A binder for this site has to cover exposed methionine, leucine and aromatic side chains while accommodating the acidic and basic residues right beside them. The surface is mostly helical and belongs to a protein annotated as RNA signal recognition particle 4.5S RNA. Every structure and outcome here reflects a computed view of the interface, and none was measured in a laboratory.

The target sequence was: MEQYIDGYLLSVPKANIEAYRKLAEQAGSIWLEYGALEFRECVADDIDGEGFGSFSAAASAREGETVVFSWIAFASKAERDRINAKVMADPRLTGMSCEGVFDFKRMCWGGFSTLVSKSARA

The starting design, a 70-residue minibinder, was: GLGSPGDPDAFIENAARLAARIKELSPDEIREIIRSLRAALRLYSREGDLKHYIQAMRYYSEFSAELSQR

A model of the two together, with the target as the first chain:
């Protein structure tokens, strides 16, 4: 049984990155408390290389925005469903708002099963 | 049934009512509920309705977890 990943791709106004970081930090603590294996939030640095597809276009990023690529890792799909049910019922999560921080309507997200997994030796 | 996701408050209330008796539902009933919740997730995401999206995701995850346990 391999890990299961919920993946996210979204755009965030550059001026709002600190507000976004605070939301992400709070959310990540809640997911880990309920048993997620990893919560990672990554901001764009070296993307949109010449000649190929664009992360900025995929995220529907607008002028003045940056791209965030993030994920939550779970031990299995069954654990992902169990944990998400608890997180989505927790008042600390249900009371959160992205208003004034980023446009939820443009966020991409979904679940991914592991196709290949390799890790560096610990 | 859950009714129309176009009436989000009623739809979520129906989901909560079914979740309260989740152990009494058959696998086929649970699959149908999951299908309805998936449609609601699609609608609320498209409309930017974060509040109802979170509520729909709660119940989608709860029914999905129950089905997997069986």
């Amino acid at each position: 049984m391999e890990q299961y990943i919920d993946g996210y791709l979204l755009s965030v106004p550059k001026a709002n990155i600190e507000a976004y970081r605070k939301l992400a930090e709070q959310a990540g603590s809640i997911w880990l408390e309920y048993g997620a294996l990893e919560f990672r939030e990554c901001v764009a640095d070296d993307i949109d290389g010449e000649g190929f597809g664009s992360f900025s276009a995929a995220a529907s990023a607008r002028e003045g925005e940056t791209v965030v690529f993030s994920w939550i890792a779970f031990a299995s799909k069954a654990e992902r469903d169990r944990i998400n049910a608890k997180v989505m019922a927790d008042p600390r999560l249900t009371g959160m708002s992205c208003e004034g921080v980023f446009d939820f309507k443009r966020m991409c997200w979904g679940g991914f099963s592991t196709l290949v997994s390799k890790s560096a030796r610990a | 049934g859950l009714g129309s996701p176009g009436d989000p408050d009623a739809f979520i209330e129906n989901a909560a009512r079914l979740a309260a008796r989740i152990k009494e539902l058959s696998p086929d009933e649970i699959r149908e509920i999951i299908r309805s919740l998936r449609a609601a997730l699609r609608l609320y995401s498209r409309e930017g309705d974060l509040k109802h999206y979170i509520q729909a995701m709660r119940y989608y995850s709860e029914f999905s977890a129950e089905l997997s346990q069986r």

The binder lay against the target along its third helix. Its Leu50, Tyr53, Ile54 and Met57 covered a nonpolar patch formed by the target's Met88, Leu93, Phe104 and Trp109. Further along, binder Arg58 rested on target Met88 and Ala89, and binder Ser61, Glu62, Ser64 and Ala65 faced the more polar stretch around target Asp81, Asn84 and Ala85. Each mutant carried one change to the binder and was compared with its parent, the best design up to that point.

For L50F, predicted binding to the target was steady. Leucine had rested against target Phe104, and phenylalanine reached Cys98 as well, but binder Tyr53 stopped packing against target Trp109. The gain and the loss may have cancelled, and the parent was retained.

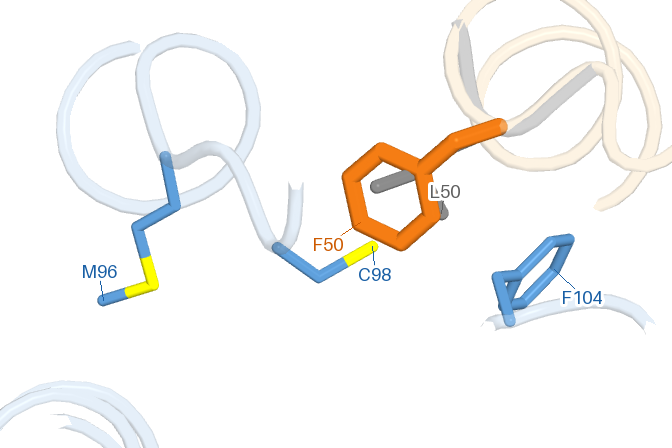
L50F, with the old side chain in gray, the new one in orange, and target Met96, Cys98 and Phe104 in blue. Throughout, dashed lines are the polar contacts of just the one model drawn; the description keeps to bonds found in a majority of the models.

The R58E mutant was expected to bind far less tightly than the parent. Arginine had lain across target Met88 and Ala89, whereas with glutamate the binder could not be placed reliably, leaving no new contacts to interpret. A carboxylate may be poorly tolerated against those nonpolar residues. Arg58 stayed.

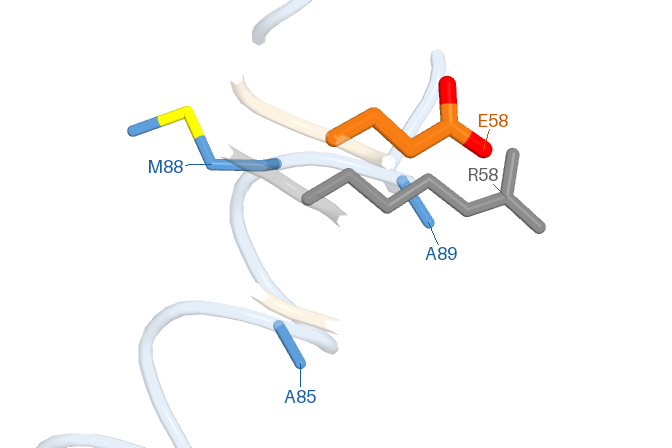
R58E, shown with target Ala85, Met88 and Ala89.

With A65E, modelled binding remained essentially unchanged. Alanine had touched target Asp81, and glutamate extended the contact to Arg82. An acid lying against both an acid and a base plausibly gains little overall, and the change was not kept.

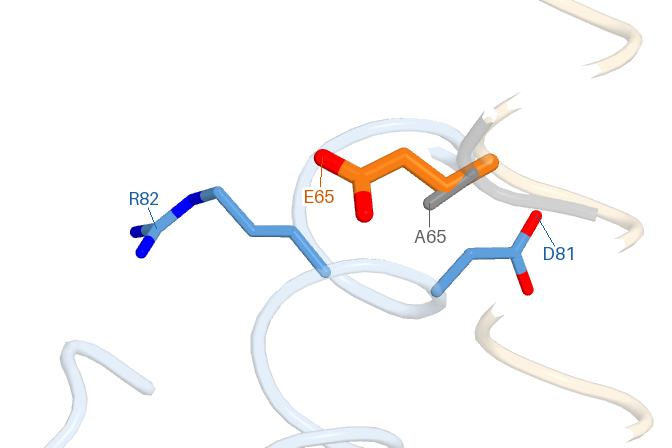
A65E beside target Asp81 and Arg82.

The A65Q change seemed to do nothing for predicted binding. Glutamine met target Arg82 but gave up alanine's contact with Asp81, apparently an even trade. The starting design remained the parent.

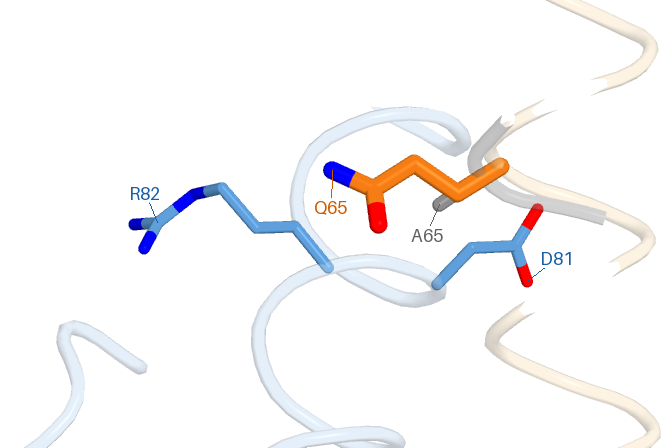
A65Q beside target Asp81 and Arg82.

Y53F, placed in the parent, produced a large favorable shift in computed binding. Tyrosine had packed against target Phe104 and Trp109 and formed a hydrogen bond to the latter, while phenylalanine kept both aromatic partners without that bond. A likely reading is that the hydroxyl cost more to strip of water than its hydrogen bond repaid. This mutant became the parent.

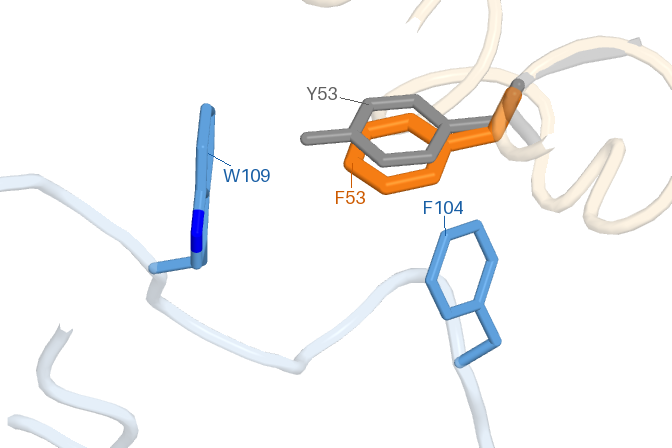
Y53F, shown with target Phe104 and Trp109.

If tested, L50V was expected to come out level with the new parent. Leu50 now touched target Cys98 as well as Phe104. The shorter valine held only Phe104, and binder Ile54 lost touch with target Thr94, which suggested that those outlying contacts contributed little. Leucine was retained.

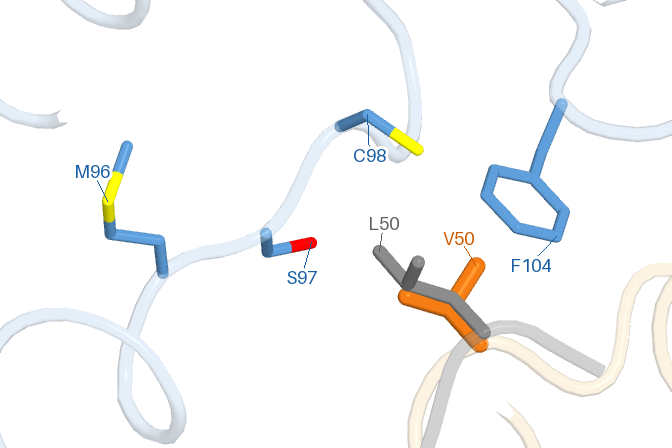
L50V near target Met96, Ser97, Cys98 and Phe104.

For I54L, predicted binding was lower. Isoleucine had fitted against target Met88, Leu93 and Thr94. Leucine missed Thr94, and binder Ser61 came away from target Asp81. Since the Thr94 contact had also vanished harmlessly in L50V, the penalty more likely came from moving the side chain's branch point and subtly reseating the helix. Ile54 stayed.

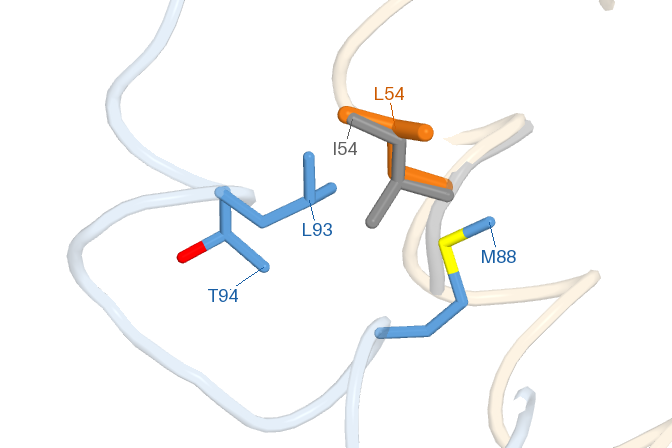
I54L among target Met88, Leu93 and Thr94.

The A65Y mutant was predicted to bind more tightly than the parent. Where alanine had reached only target Asp81, tyrosine spread over Ala78, Asp81 and Arg82, although binder Phe53 lost its contact with target Trp109. A broad, rigid ring probably covered this helical surface in a way that flexible glutamate and glutamine had not. The change was carried forward alongside Y53F.

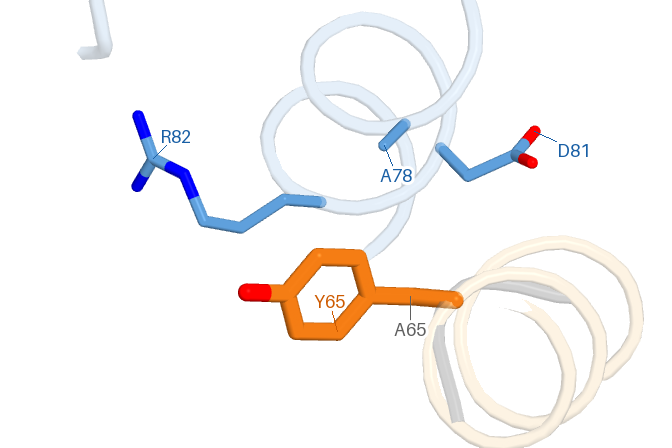
A65Y, shown with target Ala78, Asp81 and Arg82.

With G48E, modelled binding deteriorated relative to that parent. The glycine, in a binder loop, had only grazed target Phe104 and Lys105. Glutamate lay against Lys105 and formed a salt bridge with it, but also approached the negative charge of target Asp103. That repulsion, or the loss of glycine's backbone freedom, may have outweighed the bridge, and the change was dropped.

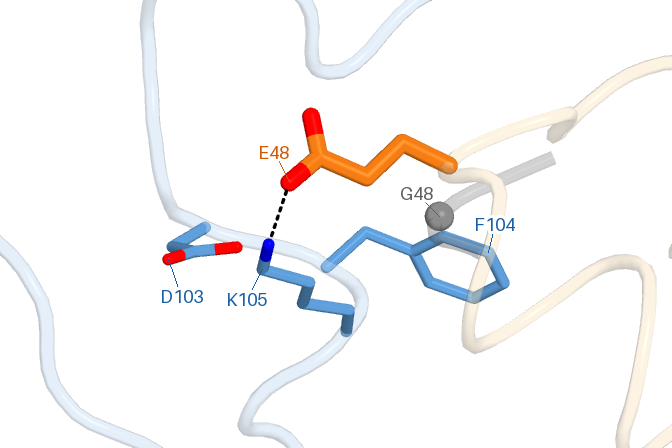
G48E near target Asp103, Phe104 and Lys105.

The R58Q change appeared to make no difference to computed binding and was not adopted. Glutamine covered target Met88 and Ala89 just as arginine had. Set beside R58E, this implied that the positive charge was dispensable and that the earlier trouble lay in introducing a negative one.

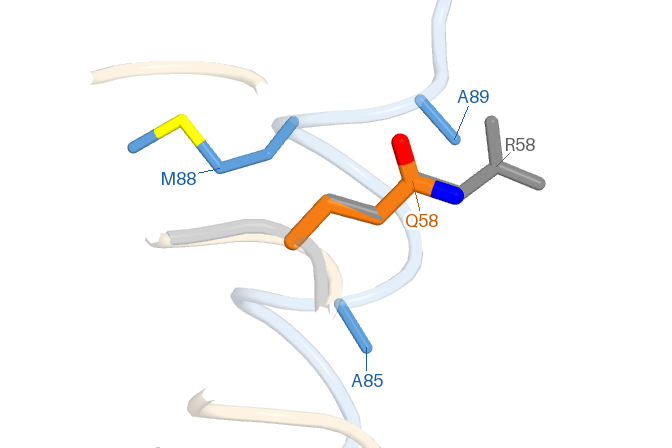
R58Q, shown with target Ala85, Met88 and Ala89.

Placing S64R in the parent left predicted binding where it was. Serine had touched target Asp81, and arginine added a salt bridge to it while coming close to target Lys77 and Arg80. Attraction to the acid was probably offset by repulsion from its basic neighbors, and Ser64 was kept.

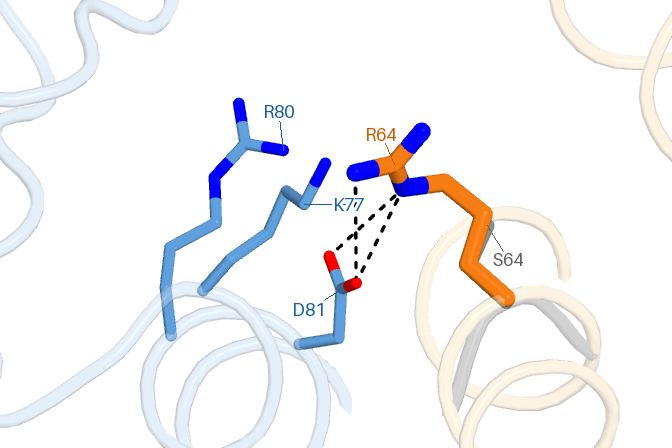
S64R beside target Lys77, Arg80 and Asp81.

S64K was expected to finish even with the parent. Lysine preserved serine's contact with target Asp81 and approached Lys77 and Arg80, this time without a salt bridge. Neither base seemed able to profit from this patch of mixed charge, so the parent stood.

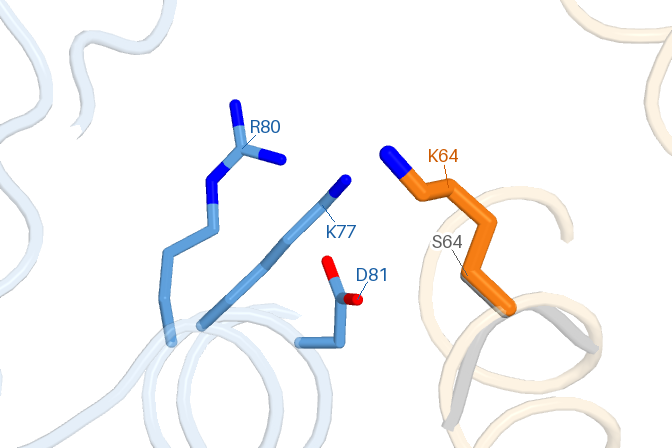
S64K beside target Lys77, Arg80 and Asp81.

For E62I, computed binding held steady. In this parent Glu62 only brushed target Ala85, and isoleucine did the same, though binder Phe53 regained target Trp109. Position 62 was probably too peripheral for its chemistry to matter much, and glutamate stayed.

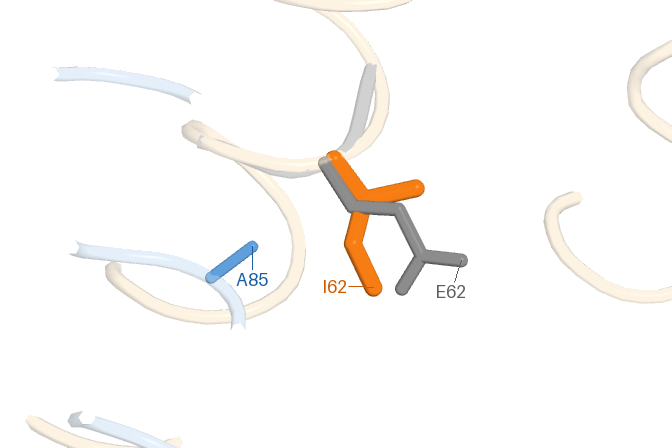
E62I, shown with target Ala85.

The G48Y mutant was predicted to bind far less tightly than the parent and was set aside. Tyrosine packed against target Lys105, where glycine had merely skimmed Phe104 and Lys105, so the contacts alone did not explain the loss. With glutamate also unfavorable here, the binder's loop may need a conformation or a close approach that glycine best allows.

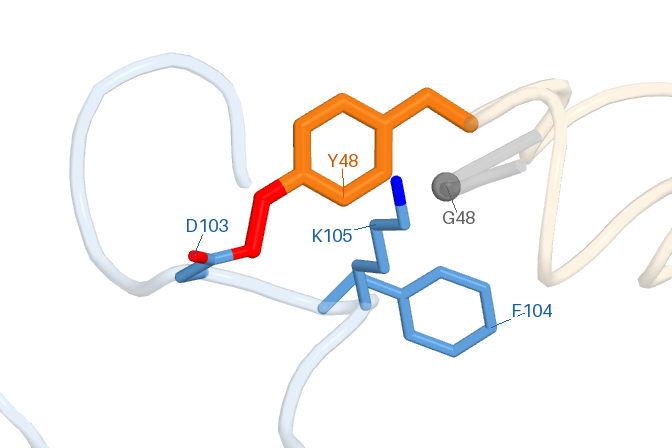
G48Y near target Asp103, Phe104 and Lys105.

With D49F, modelled binding persisted at about the parent's level. Aspartate and phenylalanine alike made only glancing contact with target Phe104 from this loop position. Elsewhere, binder Lys51 gained a hydrogen bond to the backbone of target Thr94, to no evident benefit, and the change was not kept.

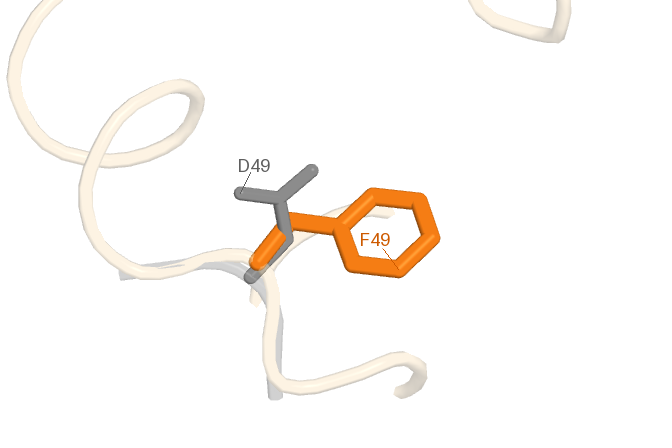
D49F, with no target residue close enough to be drawn.

The S61Y change seemed to hurt predicted binding. Serine had sat against target Asp81, Asn84 and Ala85. Tyrosine kept these and added Arg80, but binder Leu50, at the other end of the interface, lost target Cys98. The ring may have been too bulky for a place where the helices ran close together, so Ser61 remained.

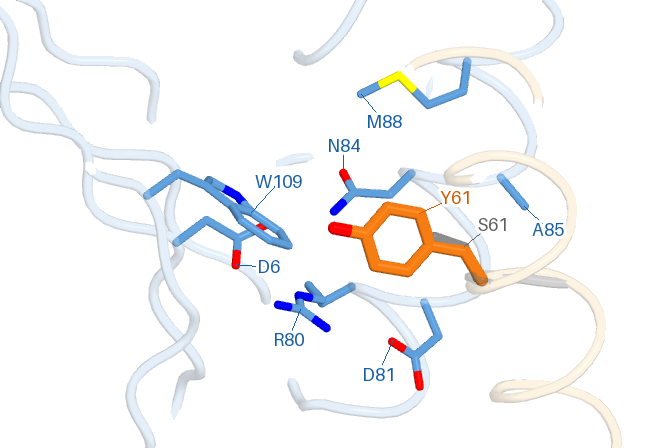
S61Y among target Asp6, Arg80, Asp81, Asn84, Ala85, Met88 and Trp109.

S61A, introduced into the parent, did not appreciably shift computed binding. Alanine met target Asp81, Asn84 and Ala85 as serine had, suggesting that small size mattered here more than the hydroxyl. The parent was retained.

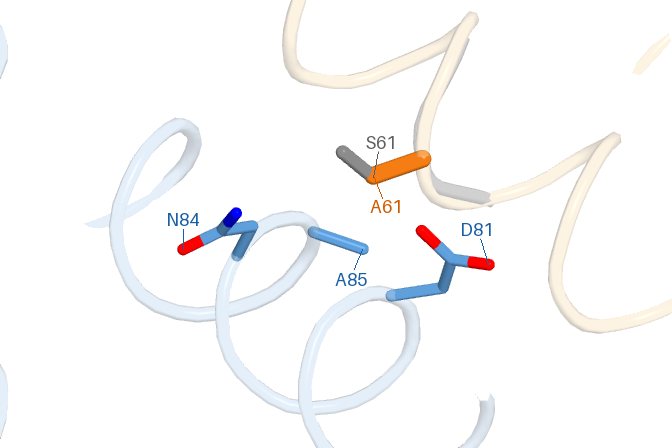
S61A beside target Asp81, Asn84 and Ala85.

If tested, P27D was expected to match the parent. Neither proline nor aspartate made sustained contact with the target from this position in the binder's second helix. Binder Phe53 again picked up target Trp109 with no apparent effect, and the change was not adopted.

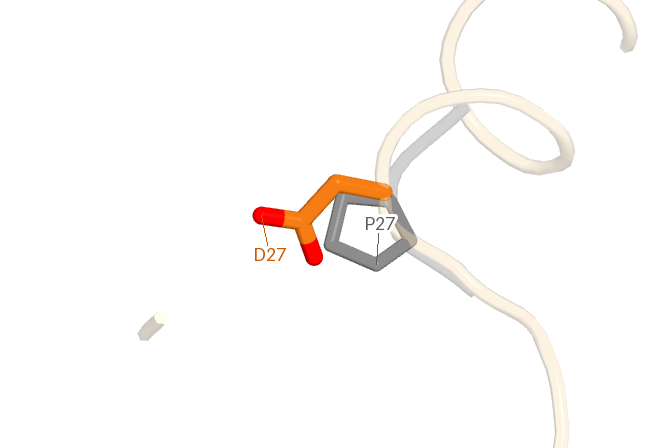
P27D, with no target residue near enough to be shown.

The best design overall carried Y53F and A65Y, had a confidently modelled interface, and was predicted to bind far better than the start: GLGSPGDPDAFIENAARLAARIKELSPDEIREIIRSLRAALRLYSREGDLKHFIQAMRYYSEFSYELSQR

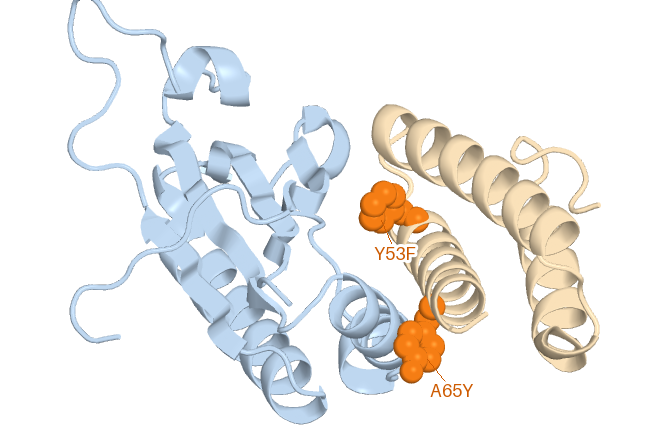
The final complex, with the target in pale blue, the binder in pale orange, and the Y53F and A65Y side chains as orange spheres.

Taken together, the predictions favored a helix presenting a nonpolar face to the target, with binder Leu50 on Cys98 and Phe104, binder Phe53 on Phe104, binder Ile54 on Met88 and Leu93, and binder Met57, which was never varied, on Met88 and Trp109. They preferred phenylalanine to tyrosine at binder position 53 and isoleucine to leucine at 54, while 50 accepted nonpolar side chains of several sizes. Further along, they favored arginine or glutamine at 58, a small residue at 61, and tyrosine at 65 to cover target Ala78, Asp81 and Arg82.

The changes to avoid, by these predictions, were an acid at binder position 58, a bulky ring at 61, and replacement of the loop's Gly48. New salt bridges to target Asp81 or Lys105 brought no modelled gain, perhaps because each has oppositely charged residues nearby. The computed gains came instead from matching aromatic side chains to the surface beneath them.